An asparagine, a polar side chain set among leucines, a phenylalanine and a valine, marked the largely helical site on the target, a bacterial CdiI immunity protein domain-containing protein. Lysines and glutamates added charge to this surface, and the binder facing it was a nanobody of 113 residues. All structures and binding outcomes described here were computed, and none was tested by experiment.

Target sequence: MINSFESNFPQMYQFLGAWFSDLDYEDLTYKEVVKNYKKAAKSQEIDLLKLEFKEILTKKTIDYKYISHLSNIYFEDETDLLKWLNEIFVYLEKE

Starting nanobody: EVQLVESGGGVVQPGGSLRLSCVASRIDISDDLMAWYRQTPGNQRDWLATIFARDIIVYADSVKGRFTVSRDNAKNTVYLQMNSLRPEDTALYYCRDLIYDYWGQGTLVTVSS

A model of the two together, with the target as the first chain:
């Protein structure tokens, strides 16, 4: 298994696992989570994450169950995941 | 050279409609991740809508229900149908291919009473 998600998308892997899965919060919106990430991350890391988002958003199939597990967010299907990823990507691009 | 060319902008009264087109040349945008943005003077470009390779479409809250995106792969074209236009919709409208990060030159929409 040399082409795992972590190997191909290291920034996305860490982003989903660190900022959504392990956060001890119930009152933060996803927009606020992204705002906090952008305050903590280096600009180079944010730029690499954006590139990985673009690559993932263009894929013909996405393992939404794996992403649900990694992020600790329930996604009903691929469409639900794509809508969420696009929302997050929009928040990442905002200045 | 690769170009995205927006057209269909113009002057319209509040409540009116316009249909914008984004035609690509020298690049095949079939099933590409495409988006519409707009920009007012002195501000950053605002995201409006994204159309995915699977023709799933997501809209900004400010335009949801009023704007509709569609695609015609045979014409290498993406459309933005704008209905119930308001003066605050006055802006320069751009299409973008998010994969290659190409932008069009923009088409001006003016909503004026």

Numbering ran sequentially along each chain, without an antibody scheme. The asparagine was target N86, which in the starting model hydrogen-bonded to binder T50 and lay against binder F52 and V58, all in CDR2. From CDR1, L33 rested on target L57 and T58. In CDR3, L98 and I99 met target F89 and T58, while R96 and D101 formed salt bridges with target E93 and K54, respectively. The framework joined in through Y37, Q44 and W47.

With I56V applied, predicted binding was maintained. This CDR2 isoleucine had leaned on target L82, and valine, one carbon shorter, still reached it. The extra carbon seemed dispensable, and the starting design remained the running best.

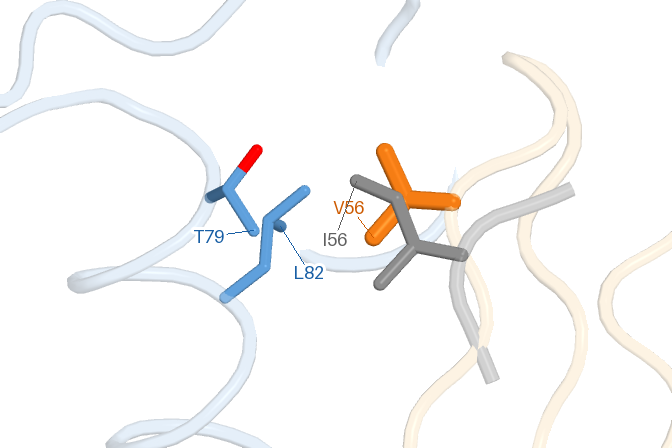
I56V beside target T79 and L82, with the old side chain in gray, the new one in orange and target residues in blue. These views use one predicted model apiece and draw its polar contacts as dashes; only those that persist from model to model count as bonds in the text.

The binder was changed by R96I, and predicted binding was impaired. The CDR3 arginine had paired with target E93 while sitting near the like charge of target K54. With isoleucine, the complex could not be modelled confidently. The salt bridge probably outweighed any repulsion from the lysine, and arginine stayed.

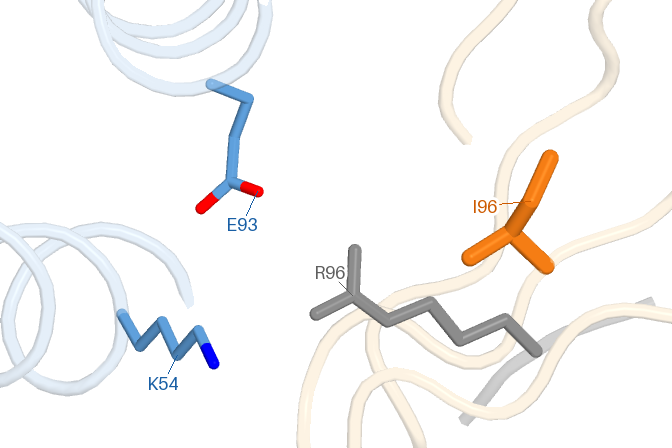
R96I with target K54 and E93.

Variant D31L roughly matched the running best in computed affinity. Neither aspartate nor leucine made a lasting contact from this CDR1 position, so the added hydrophobic surface apparently had nothing to cover. The change was set aside.

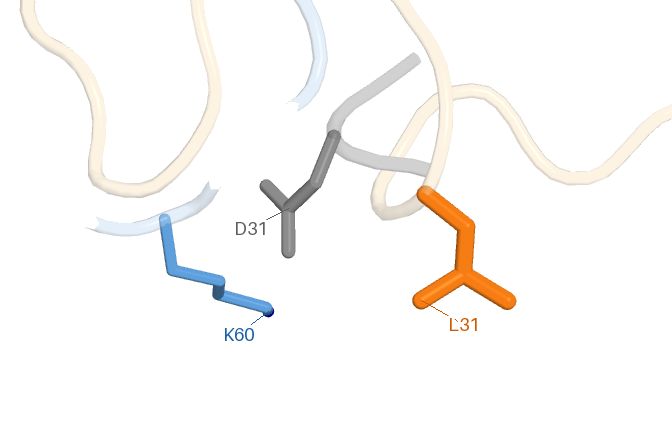
D31L with target K60.

When I99V was introduced, the predicted verdict was improvement. In CDR3, isoleucine had pressed against target T58, whereas valine only grazed it. A lighter contact did not by itself explain the gain, though the smaller side chain may have let the loop settle more easily. I99V was carried forward.

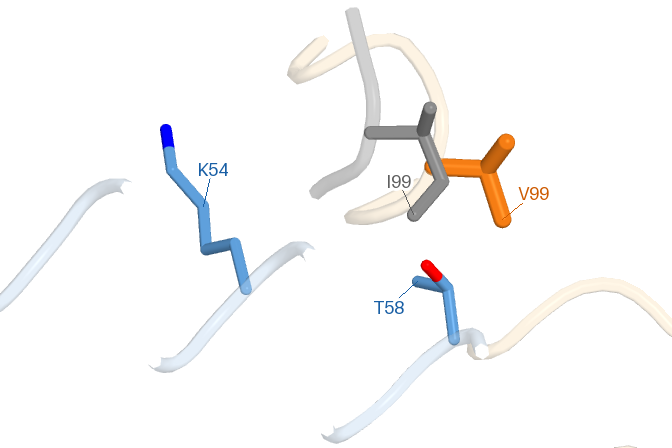
I99V near target K54 and T58.

R54Q gave a binder predicted to be on par with the running best. In that design the CDR2 arginine formed a salt bridge with target E78; glutamine instead hydrogen-bonded to the backbone of target K60. One polar contact perhaps compensated for the other, and the change was not kept.

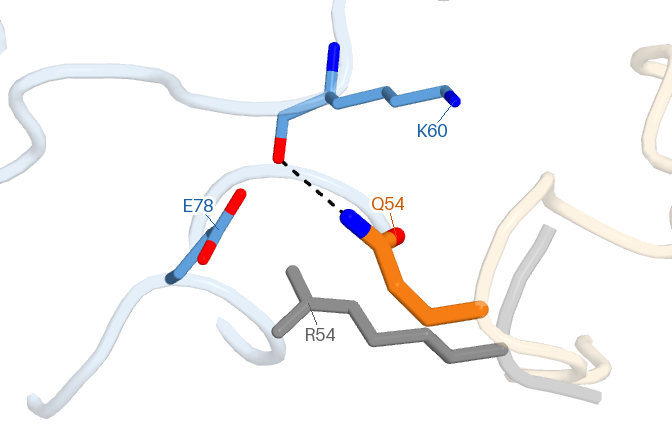
R54Q with target K60 and E78.

With F52Q in place, modelled binding was reduced. The CDR2 phenylalanine had spread across target L57, L82 and N86, but glutamine retained only L82. Binder V58 picked up contact with target N86, while binder Y37 lost its hydrogen bond to target E93. A flexible amide was probably a poor substitute for a flat, nonpolar ring against leucines, and phenylalanine stayed.

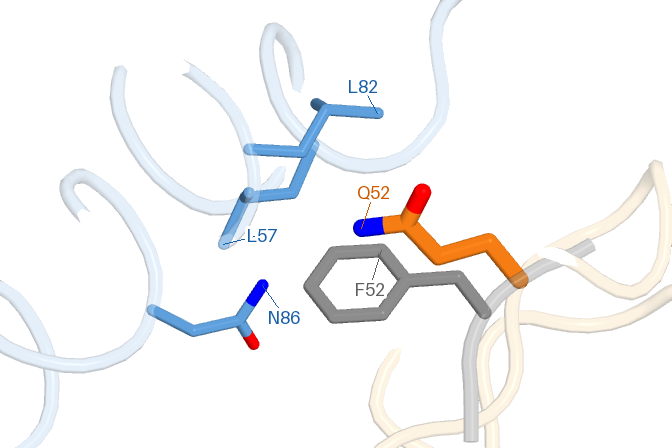
F52Q among target L57, L82 and N86.

The binder was changed by V58N, and a large predicted enhancement followed. In the running best, this CDR2 valine had simply rested against target K83. Asparagine kept that contact and added hydrogen bonds to the K83 backbone and to target N86 and E87. Framework W47 also settled against N86 and E87, although the bond from binder Y37 to target E93 disappeared. An amide can both donate and accept hydrogen bonds, which likely suited this polar stretch of helix. V58N joined I99V in the running best.

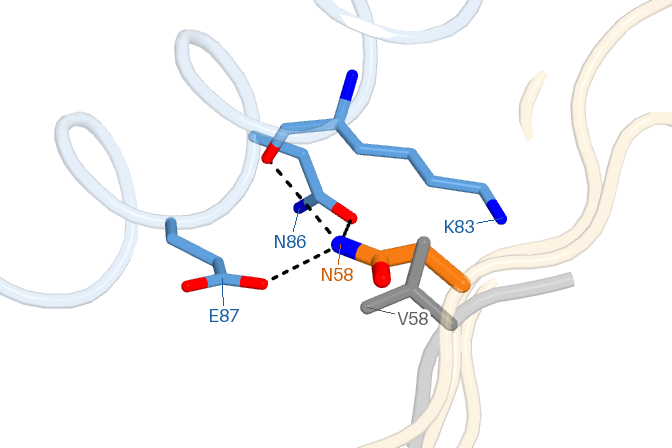
V58N with target K83, N86 and E87.

Variant N58S had far lower predicted affinity than the running best. Serine merely brushed target N86, and the asparagine's hydrogen bonds were gone. Binder W47 lost target N86 and E87, and binder R54 lost a hydrogen bond to the backbone of target K60. Polarity alone seemed insufficient, since a short hydroxyl could not span the same partners. The change was dropped.

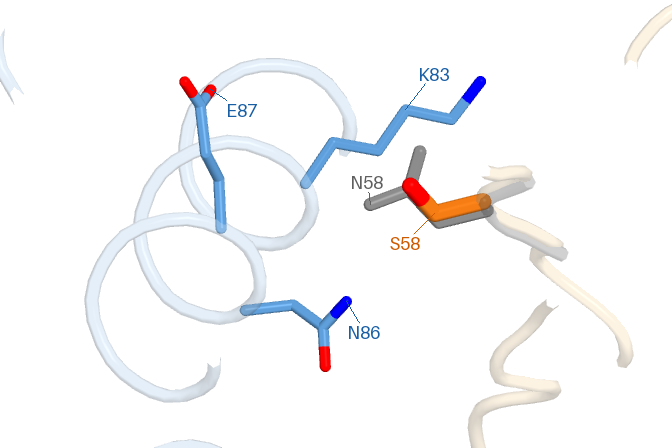
N58S with target K83, N86 and E87.

When N58I was introduced, the computed verdict was severe impairment. Isoleucine still lay against target K83, but its side chain could form no hydrogen bonds. Binder W47 lost its packing with target E87, as did binder T50 with target N86, and new contacts from binder R54 to target K59, K60 and L82 did not compensate. Together with valine and serine, this suggested that the position needed both reach and hydrogen bonding. Asparagine remained.

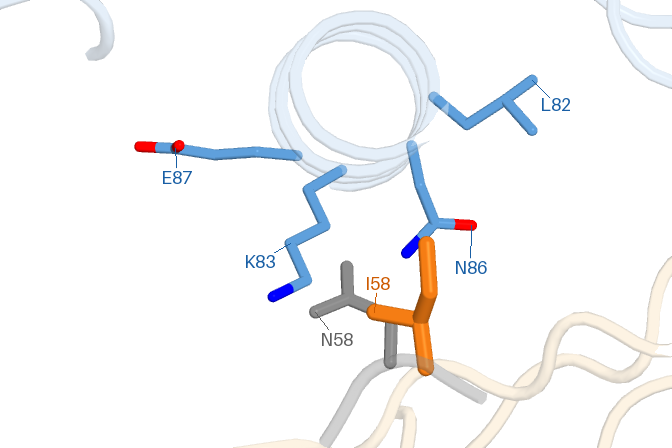
N58I beside target L82, K83, N86 and E87.

R96M left the binder likely much looser than the running best, by prediction. Methionine is long and flexible like arginine, but it had no charge to pair with target E93, and no reliable binding arrangement emerged. Since a branched and an unbranched hydrophobe had both fared badly, the charge appeared to be what mattered. Arginine was retained.

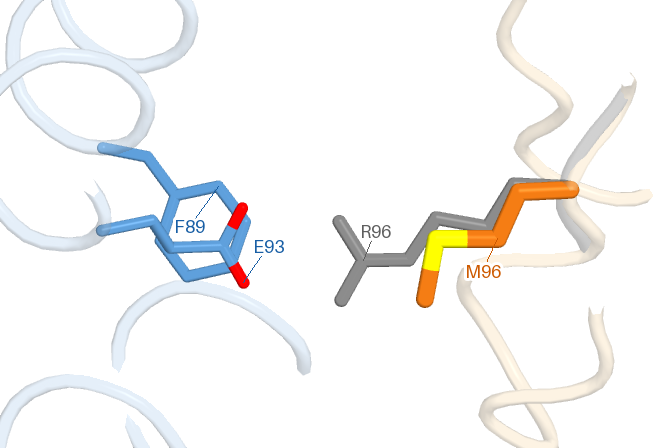
R96M laid onto the earlier design's pose, with target F89 and E93.

With F52Y applied, binding was expected to be greatly reduced. Tyrosine added only a hydroxyl to the ring that had covered target L57, L82 and N86, yet the binder could no longer be placed with confidence. The spot may have lacked room for that group or a partner for it, and the change was discarded.

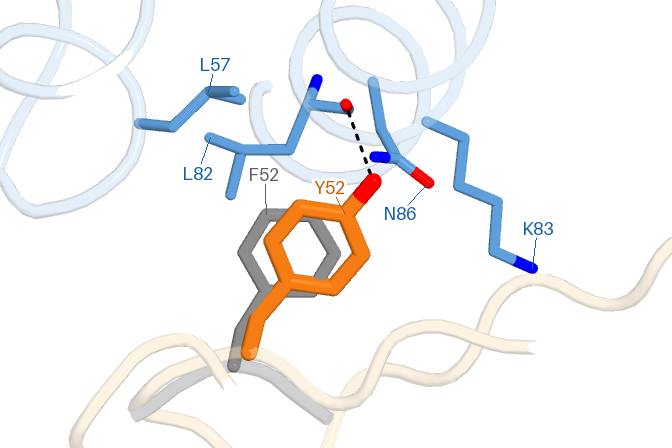
F52Y among target L57, L82, K83 and N86.

The binder was changed by I57V, with no net effect on predicted binding. Either side chain at this CDR2 position only skimmed target K83. Binder F52 lost contact with target L57, and binder R54 its bond to the backbone of target K60, at no evident cost. The running best stood.

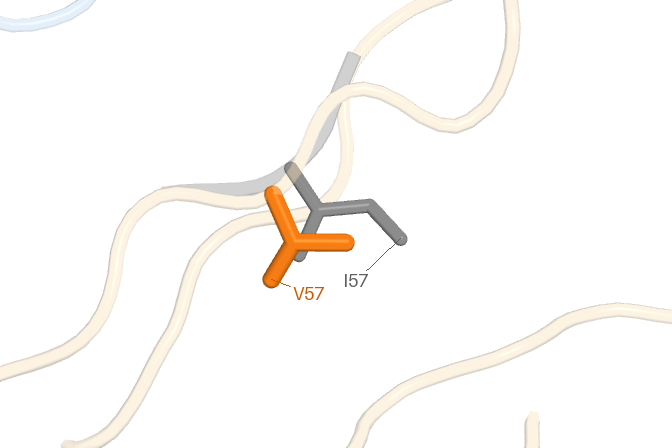
I57V, with no target residue close enough to be drawn.

Variant R54D was about level with the running best in modelled affinity. The arginine's hydrogen bond to the backbone of target K60 vanished, and aspartate found no stable partner. Contacts from binder L33 to target T58 and from binder W47 to target N86 also lapsed. Tolerance of a reversed charge suggested that the arginine contributed little, though the change was not adopted.

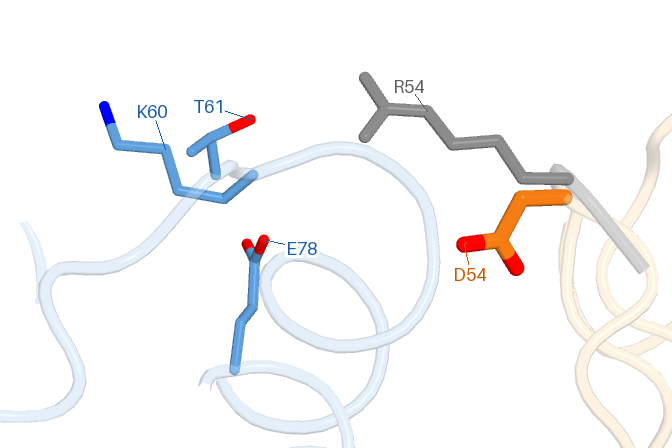
R54D near target K60, T61 and E78.

When D101Y was introduced, the prediction was a large impairment. This CDR3 aspartate had formed a salt bridge with target K54, and with tyrosine the modelled complex became uncertain. Either the missing charge or the bulky ring could have been responsible, and this variant could not separate them. Aspartate stayed.

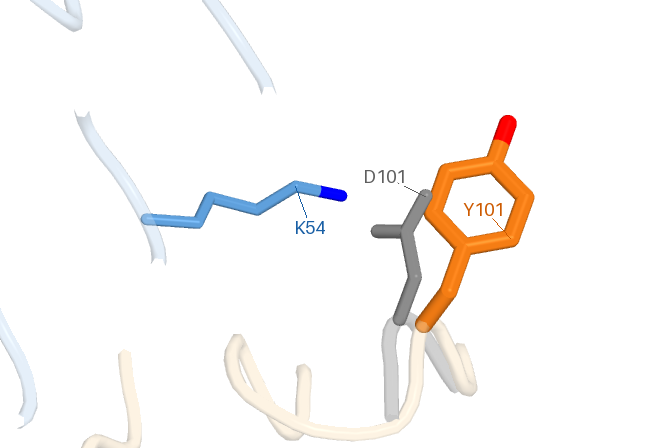
D101Y laid onto the earlier design's pose, with target K54.

L98V gave a binder predicted to be tighter than the running best. Valine preserved the leucine's contact with target F89, and its backbone gained a hydrogen bond to target K54. Meanwhile binder D101 lost its salt bridge to that lysine, and binder W47 lost contact with target N86. The shorter, beta-branched residue may have let CDR3 offer its backbone to the lysine, making the salt bridge dispensable. L98V was carried forward with V58N and I99V.

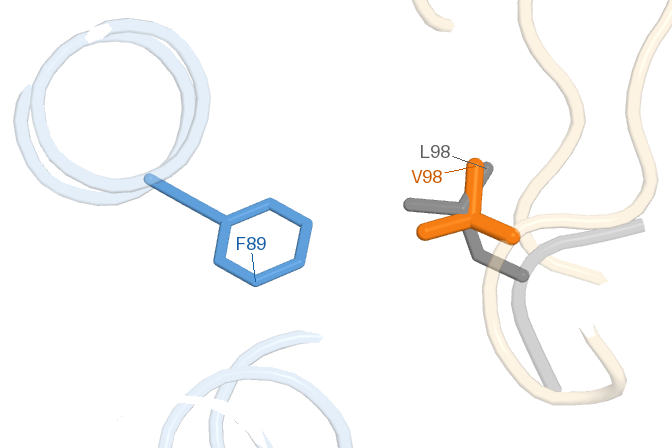
L98V beside target F89.

With R54E applied, computed binding fell sharply. The arginine had paired with target E78 in the running best, whereas glutamate held no consistent contact. The binder shifted on the target, losing the contact from its L33 to target T58 and the hydrogen bond from its Q44 to the backbone of target E95. Repulsion from E78 was possible, but aspartate had been tolerated, so glutamate's longer reach or the altered CDR3 may have mattered too. The change was rejected.

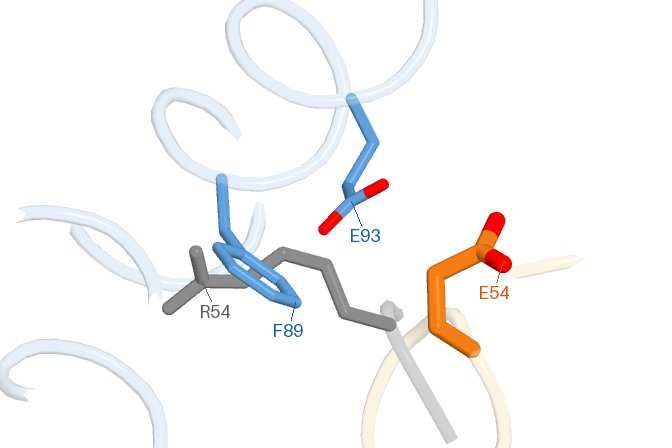
R54E, with the old binder laid onto the new pose and target F89 and E93 drawn.

The binder was changed by F52P, and a large predicted impairment followed. Proline removed the ring lying on target L57, L82 and N86, and no dependable pose was found. It also restricts the backbone and may have distorted CDR2. As with glutamine and tyrosine, the result pointed to a close fit for phenylalanine, which was kept.

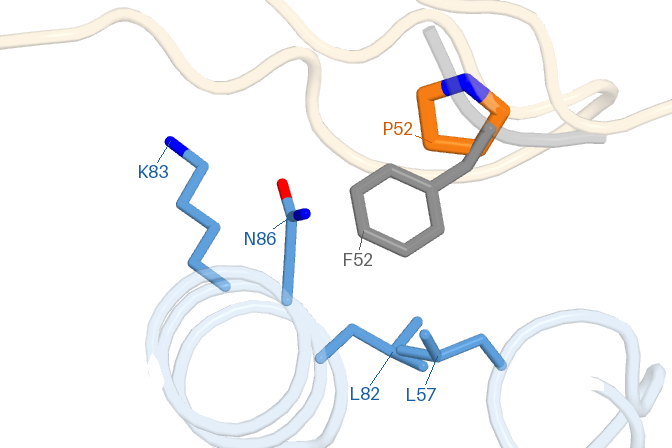
F52P laid onto the earlier design's pose, with target L57, L82, K83 and N86.

Variant D31S had about the same predicted affinity as the running best. Serine, like aspartate and leucine before it, made no persistent contact with the target, consistent with a position outside the interface. The change was left out.

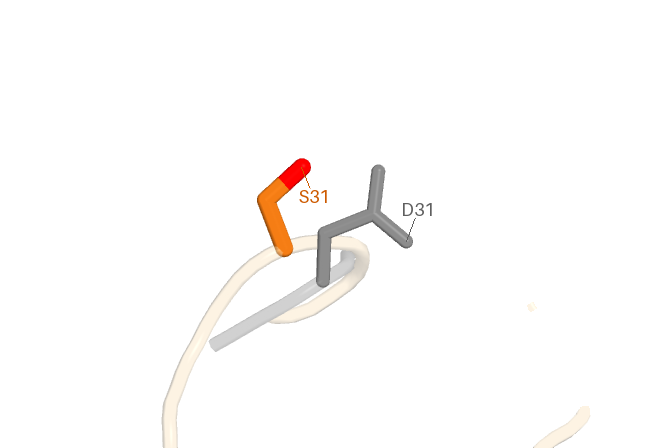
D31S, with no target residue near enough to be shown.

When A53P was introduced, the computed verdict was essentially no change. The CDR2 alanine had no regular partner, while proline came to rest on target T58. An added contact thus did not guarantee a predicted gain, and alanine stayed.

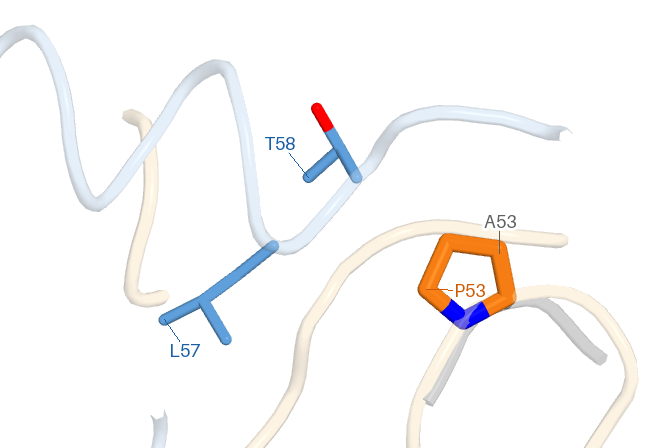
A53P with target L57 and T58.

The best design overall was V58N+L98V+I99V, which had a confidently modelled interface and was predicted to bind far better than the start.

Final sequence: EVQLVESGGGVVQPGGSLRLSCVASRIDISDDLMAWYRQTPGNQRDWLATIFARDIINYADSVKGRFTVSRDNAKNTVYLQMNSLRPEDTALYYCRDVVYDYWGQGTLVTVSS

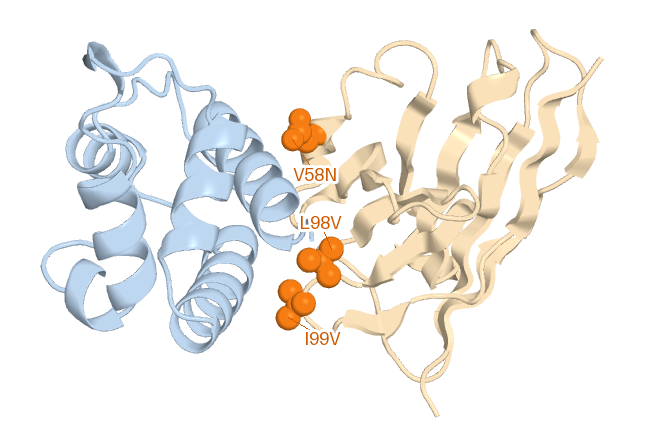
The whole final complex, with the target in pale blue, the binder in pale orange and the side chains of V58N+L98V+I99V as orange spheres.

The predictions favored a binder that met the polar and nonpolar parts of this site with matching chemistry. Binder position 58 called for asparagine, whose amide linked target K83, N86 and E87. Position 52 called for phenylalanine across target L57, L82 and N86, and position 96 for arginine paired with target E93. In CDR3, compact valines were preferred at 98, against target F89, and at 99. Binder L33, Q44, W47 and T50 completed the interface, though they were never varied.

The changes to avoid, by the same predictions, were serine or a branched hydrophobe at binder position 58, a polar group or proline at 52, an uncharged hydrophobe at 96, tyrosine at 101 and glutamate at 54. Binder positions 31, 53, 56 and 57 accepted the changes tried, as 54 accepted glutamine and aspartate, but none of these brought a predicted gain.